The target is a DUF2158 domain-containing protein from Acinetobacter, possibly a single domain of it.

Target sequence: MGIQAEVSFQPGDVVKLKSGGVKMTVSHQTSADSYFCVWFNKNDDLQSTTVKVNVLEACKEPERSQAAPLKTQHSW

Starting nanobody, numbered sequentially along the chain: QVQLVESGGGLVQAGGTLKLSCAASGSGFNLNVAAWYRQAPGKQRELVASILGYDNINYADSVKGRFTISKDNAENTLYLRMNSLKPEDTAVYYCKALEPYRGGGELYWGQGTQVTVSS

All structures and binding outcomes here are computer predictions, based on how a model scores the interface, and none is measured.

Problem. A variant swaps the binder's tyrosine 54 to asparagine, isoleucine 57 to threonine and glycine 103 to isoleucine. Tyr54 grazes target Pro11 and Gly12, Gly103 grazes target Thr30 and Thr50, and Ile57 has no regular partner. How does it compare?

Solution. Predicted binding is weaker, so the start remains the working design. The variant cannot be placed with confidence, and the faint original contacts do not explain why.

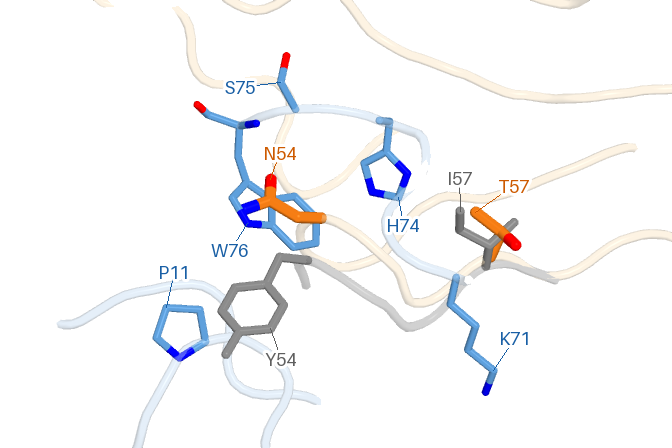
Tyrosine 54 to asparagine and isoleucine 57 to threonine, overlaid on the earlier pose near target Pro11 and Trp76, with old side chains gray, new ones orange and the target blue. These views use one predicted model apiece and draw its polar contacts as dashes; a bond that most other predictions lack is treated as absent in the text.

Problem. Isoleucine 51 to alanine and aspartate 55 to lysine alter positions without lasting target contact, while leucine 107 to arginine replaces a CDR3 residue resting on target Leu46. What follows?

Solution. Predicted affinity decreases, and no reliable pose emerges. Charged arginine may be a poor partner for nonpolar Leu46.

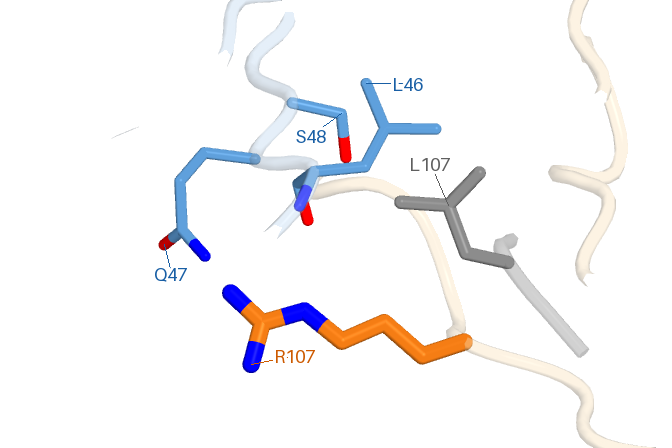
Leucine 107 to arginine, overlaid on the earlier pose beside target Leu46, Gln47 and Ser48.

Problem. Gly105 and Glu106 in CDR3 both skim target Phe36. What comes of glycine 105 to isoleucine with glutamate 106 to methionine?

Solution. The variant is inferior by the score, with an uncertain placement. Greasy side chains could suit Phe36, but the loop may need glycine's flexibility.

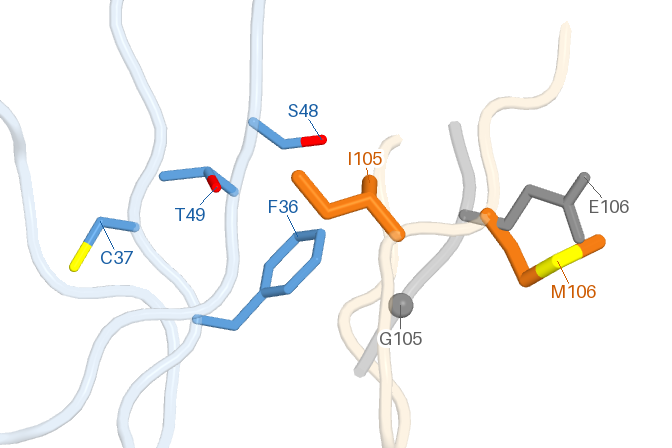
Glycine 105 to isoleucine and glutamate 106 to methionine, overlaid on the earlier pose near target Phe36 and Ser48.

Problem. Asn32 has no regular partner, while Gly104 hydrogen-bonds through its backbone to target His28. How do asparagine 32 to isoleucine and glycine 104 to phenylalanine fare?

Solution. Binding is predicted to weaken, and the pose is unresolved. A side chain at 104 may disturb the loop shape that meets His28.

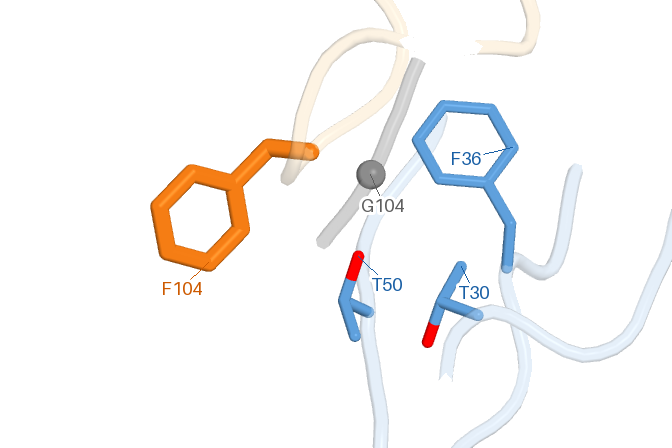
Glycine 104 to phenylalanine, overlaid on the earlier pose near target Thr30, Phe36 and Thr50.

Problem. Asn30 brushes target Ser27, and Leu107 lies against target Leu46. What happens with asparagine 30 to aspartate and leucine 107 to phenylalanine?

Solution. Predicted affinity increases, and this becomes the working design. Phe107 spans target Val38, Leu46 and Ser48, while Asp30 has no stable contact and binder Val33 leaves target Ser27. The broad ring covering more nonpolar surface is the likelier cause, though neither swap is tested alone.

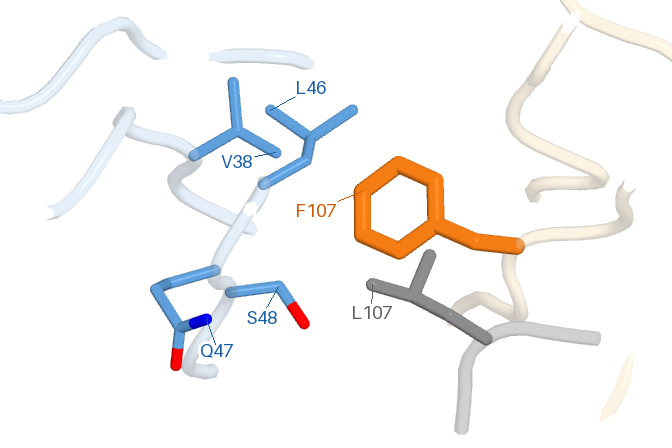
Leucine 107 to phenylalanine, with target Val38, Leu46, Gln47 and Ser48.

Problem. Leu52 in CDR2 sits against target Thr25 and Phe40, whereas Tyr101 has no lasting contact. What do leucine 52 to glycine and tyrosine 101 to phenylalanine do?

Solution. Predicted binding is much weaker, with no dependable pose. Removing the leucine side chain probably leaves a gap over Phe40.

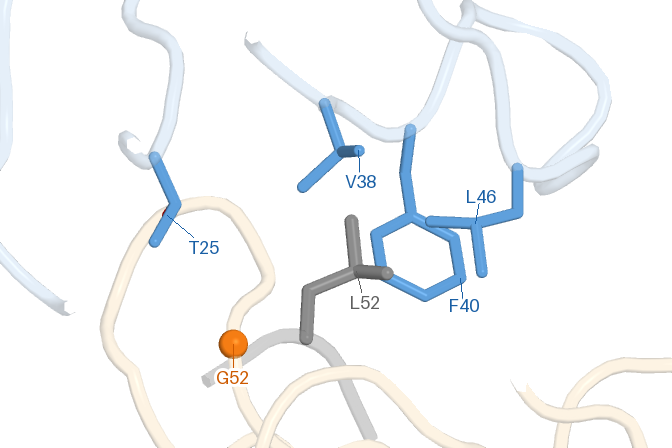
Leucine 52 to glycine, with target Thr25, Val38, Phe40 and Leu46.

Problem. Take leucine 52 to isoleucine, tyrosine 54 to aspartate and phenylalanine 107 to proline. On the target, Leu52 meets Thr25 and Phe40, Tyr54 skims Pro11 and Gly12, and Phe107 covers Val38, Leu46 and Ser48. What results?

Solution. Predicted affinity falls sharply, and the model settles on no pose. Proline lacks the ring's reach and isoleucine branches closer to the backbone, so both nonpolar contacts may suffer.

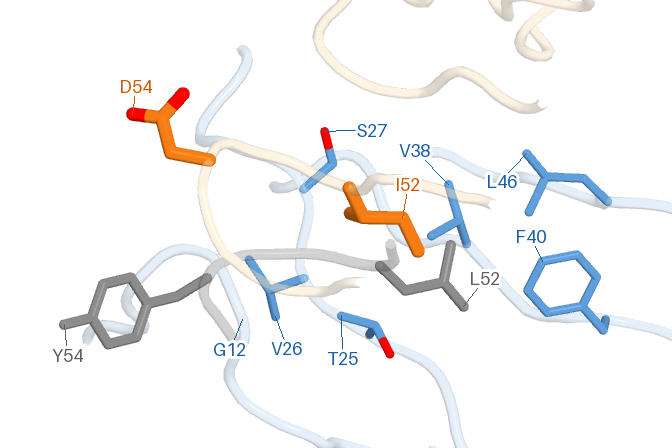
Leucine 52 to isoleucine and tyrosine 54 to aspartate, near target Gly12, Thr25 and Phe40.

Problem. Pro100 rests on target His28 and makes a backbone hydrogen bond to it, while Tyr101 has no regular partner. How do proline 100 to arginine and tyrosine 101 to serine compare?

Solution. The variant is far superior by the score and becomes the working design. Arg100 lies against His28 and hydrogen-bonds to it, the Ser101 backbone bonds to it too, and binder Leu52 gains target Val38. Shedding a rigid proline and a bulky tyrosine may together let CDR3 settle around the histidine.

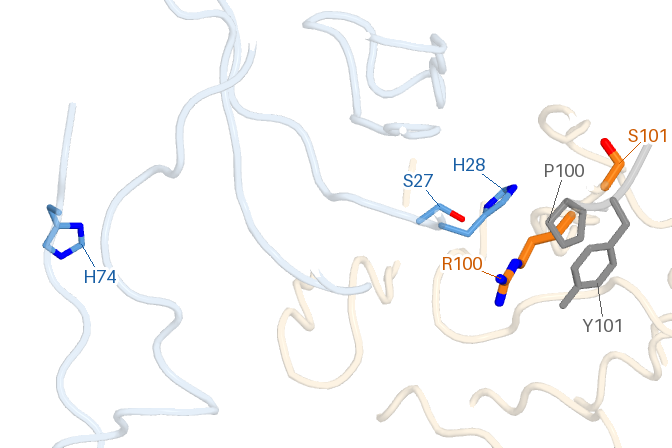
Proline 100 to arginine and tyrosine 101 to serine, with target Ser27, His28 and His74.

Problem. Gly104 bonds to target His28, and Phe107 now covers target Val38, Leu46, Gln47 and Ser48. What about glycine 104 to serine with phenylalanine 107 to valine?

Solution. Much weaker binding is predicted, without a trustworthy pose. Valine is probably too short to span that patch, and even serine may restrict the loop.

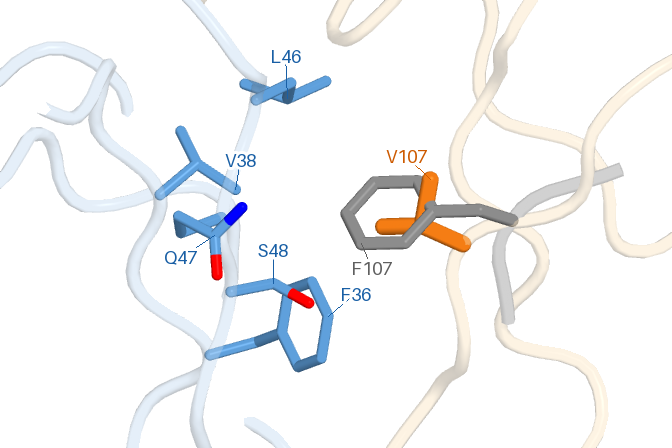
Phenylalanine 107 to valine, with target Val38, Leu46, Gln47 and Ser48.

Problem. Ser50 contacts target Phe40, Leu98 contacts target Phe36, and Arg100 bonds to target His28. What follows from serine 50 to leucine, leucine 98 to histidine and arginine 100 to asparagine?

Solution. Predicted affinity decreases greatly, and placement is uncertain. Leucine may crowd Phe40, polar histidine may suit Phe36 less, and asparagine offers His28 less surface, but these effects cannot be separated.

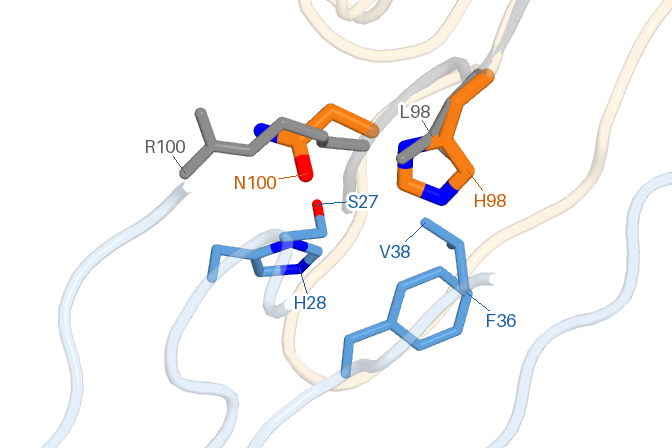
Leucine 98 to histidine and arginine 100 to asparagine, overlaid on the earlier pose near target His28 and Phe36.

Problem. Leu52 nestles among target Thr25, Val38 and Phe40, and Gly105 grazes target Phe36. How does leucine 52 to isoleucine fare alongside glycine 105 to threonine?

Solution. By the score it is far inferior, and no convincing pose appears. Both new residues branch near the backbone, which may spoil the fit at 52 or stiffen CDR3.

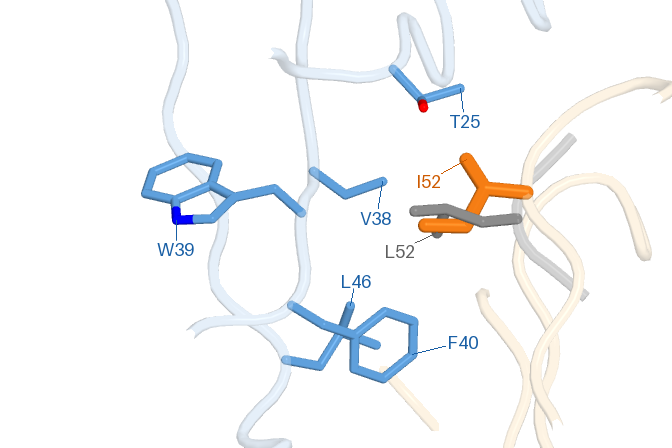
Leucine 52 to isoleucine, with target Thr25, Val38 and Phe40.

Problem. Val33 in CDR1 touches target Val38, Tyr54 brushes target Pro11, and Asp55 has no regular partner. What comes of valine 33 to isoleucine, tyrosine 54 to arginine and aspartate 55 to methionine?

Solution. Predicted binding is stronger, making this the working design. Ile33 reaches target Ser27 as well as Val38, Arg54 and Met55 make no lasting contact, and binder Leu52 loses target Thr25. Isoleucine's extra carbon plausibly fills space, although the other swaps may contribute.

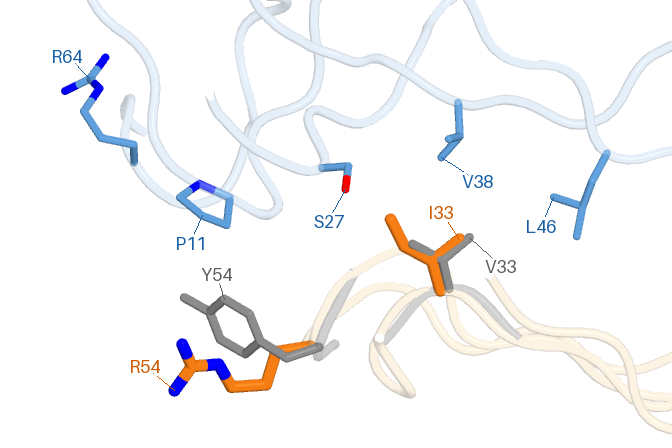
Valine 33 to isoleucine and tyrosine 54 to arginine, with target Pro11, Ser27 and Val38.

Problem. Lys96 lies along target Leu46, and the Gly104 backbone bonds to target His28. What do lysine 96 to isoleucine and glycine 104 to leucine do?

Solution. Predicted affinity drops steeply. Ile96 still meets Leu46, Leu104 keeps the bond and adds target Thr30 and Phe36, and binder Leu52 regains target Thr25. However, binder Ser101 loses its bond to His28, suggesting that the added packing comes at the expense of loop geometry.

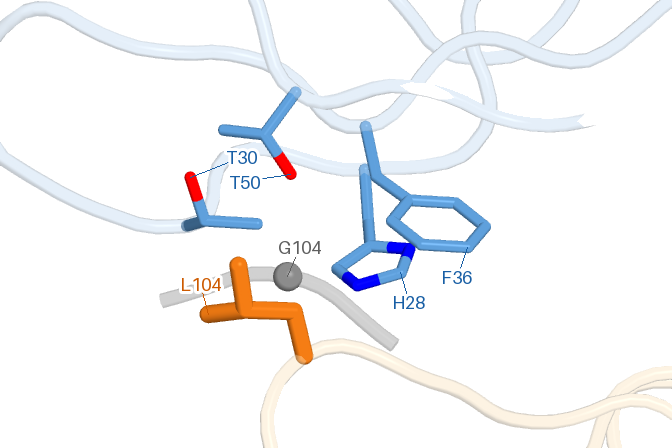
Glycine 104 to leucine, with target His28, Thr30, Phe36 and Thr50.

Problem. Consider arginine 100 to glutamine, arginine 102 to valine and phenylalanine 107 to histidine. On the target, Arg100 now simply rests on His28, Arg102 skims Gln29 and Thr30, and Phe107 covers Val38 and Leu46 through Ser48. What happens?

Solution. The variant is predicted to bind much more weakly. Gln100 stays on His28, and Val102 has no stable contact. His107 keeps Leu46 and hydrogen-bonds to Ser48 but loses Val38 and Gln47, while binder Tyr37 gains a bond to the Leu46 backbone. The new bonds may not repay the lost nonpolar coverage.

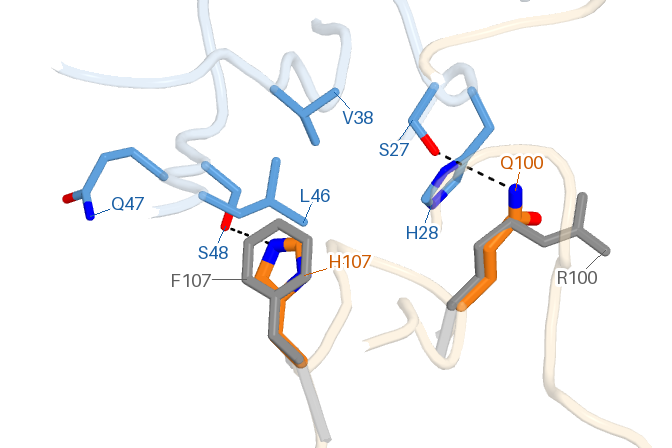
Phenylalanine 107 to histidine and arginine 100 to glutamine, with target His28, Val38, Leu46 and Ser48.

Problem. Gly103 grazes target Thr30 and Thr50, and Gly104 bonds to target His28. How do glycine 103 to alanine and glycine 104 to proline compare?

Solution. Predicted affinity decreases. Ala103 has no regular partner, while Pro104 retains the bond and adds target Phe36. The binder shifts and its Ser101 again loses the His28 bond, possibly because the loop is stiffer.

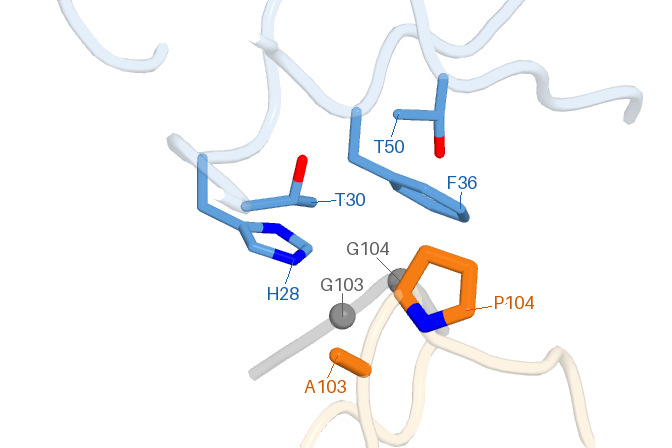
Glycine 104 to proline and glycine 103 to alanine, with target His28, Thr30 and Phe36.

Problem. Asn56 brushes target Thr25, and Gly103 brushes target Thr30 and Thr50. What results from asparagine 56 to leucine with glycine 103 to tyrosine?

Solution. This variant is inferior by the score. Leu56 only skims target Val14 and Thr25, and Tyr103 skims the same threonines as before. The extra bulk finds no firm grip, but the contacts do not explain the decline.

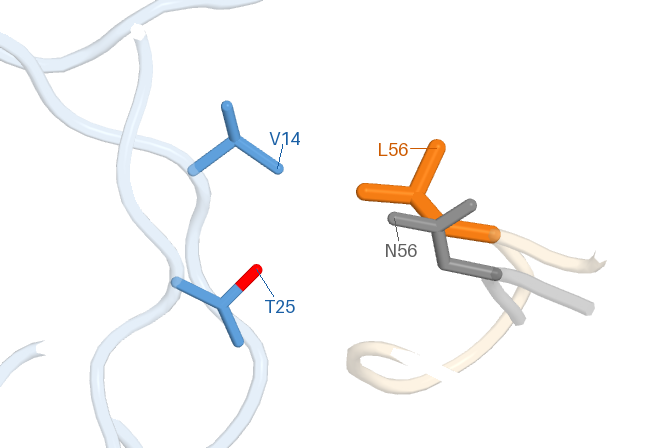
Asparagine 56 to leucine, with target Val14 and Thr25.

Problem. On the target, Ile33 meets Ser27 and Val38, Ser101 bonds to His28, and Phe107 covers Val38 and Leu46 through Ser48. What follows from isoleucine 33 to glutamate, serine 101 to asparagine and phenylalanine 107 to isoleucine?

Solution. Predicted binding weakens greatly, and the pose is undetermined. A charge beside nonpolar Val38 and the loss of the broad ring are both plausible causes.

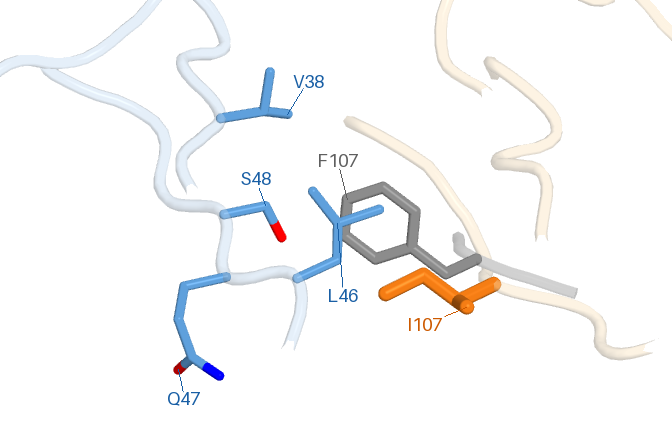
Phenylalanine 107 to isoleucine, with target Val38, Leu46, Gln47 and Ser48.

Problem. Asp30 lightly touches target Ser27, as Asn56 does target Thr25. How do aspartate 30 to glutamate and asparagine 56 to serine fare?

Solution. Predicted affinity is lower. The binder moves, and neither new residue holds a contact. Losing such faint contacts hardly accounts for the result.

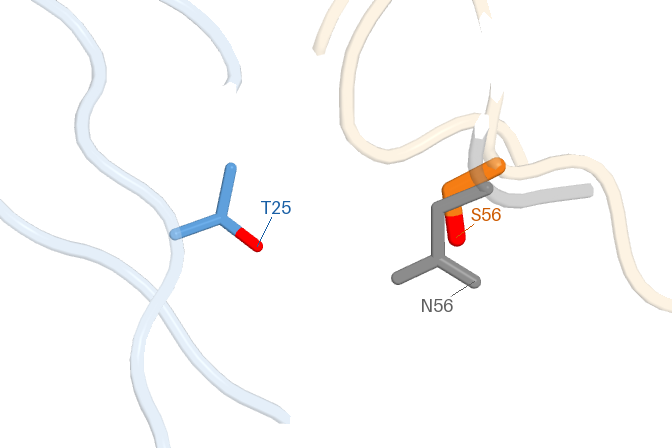
Asparagine 56 to serine, beside target Thr25.

Problem. Gly53 grazes target Gly12 and Thr25, Arg102 grazes target Gln29 and Thr30, and Gly104 bonds to target His28. What comes of glycine 53 to alanine, arginine 102 to histidine and glycine 104 to arginine?

Solution. Predicted binding is far weaker, and the pose changes. Ala53 brushes target Pro11, Gly12 and Val26, and His102 has no lasting partner. Neither Arg104 nor binder Ser101 bonds to His28, which again suggests that the loop's fit depends on glycine at 104.

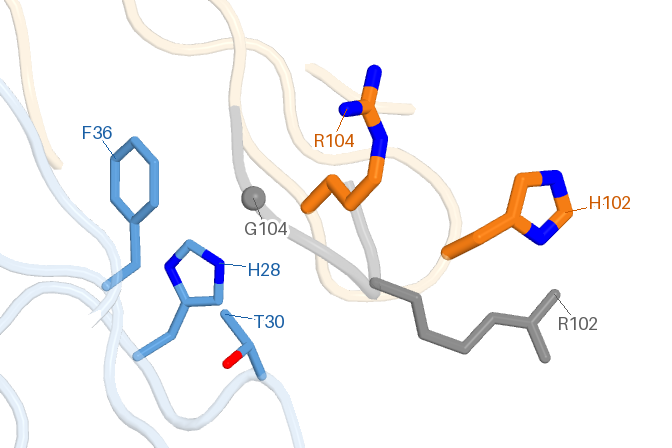
Glycine 104 to arginine and arginine 102 to histidine, with target His28, Thr30 and Phe36.

The best design overall carries asparagine 30 to aspartate, valine 33 to isoleucine, tyrosine 54 to arginine, aspartate 55 to methionine, proline 100 to arginine, tyrosine 101 to serine and leucine 107 to phenylalanine. It is far superior to the start by the score, and its predicted interface is moderately confident.

Final sequence: QVQLVESGGGLVQAGGTLKLSCAASGSGFDLNIAAWYRQAPGKQRELVASILGRMNINYADSVKGRFTISKDNAENTLYLRMNSLKPEDTAVYYCKALERSRGGGEFYWGQGTQVTVSS

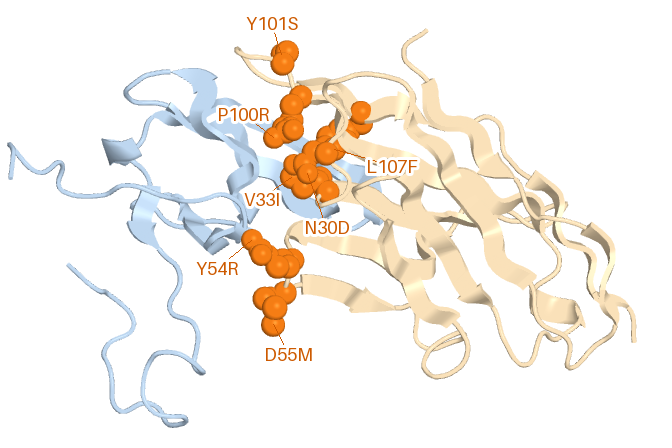
The final complex, with the target pale blue, the binder pale orange and side chains that differ from the start as orange spheres.

The predictions favor a binder that covers the nonpolar face of the target's strands. That means a broad aromatic ring at 107 over target Val38 and Leu46 through Ser48, isoleucine at 33 against Ser27 and Val38, leucine at 52 against Val38 and Phe40, and leucine at 98 on Phe36. Binder Leu47 and the small Ser50 also meet target Phe40, binder Lys96 lies along target Leu46, and binder Tyr37 bonds to the backbone of target Asp44.

At target His28, they favor a flexible CDR3, with the long Arg100 alongside and backbone hydrogen bonds from Ser101 and Gly104. They disfavor replacing glycines 103 to 105, changing Leu52, putting a charge at 33, or placing a smaller or polar residue at 107. Because the swaps always come in groups, each preference is an inference.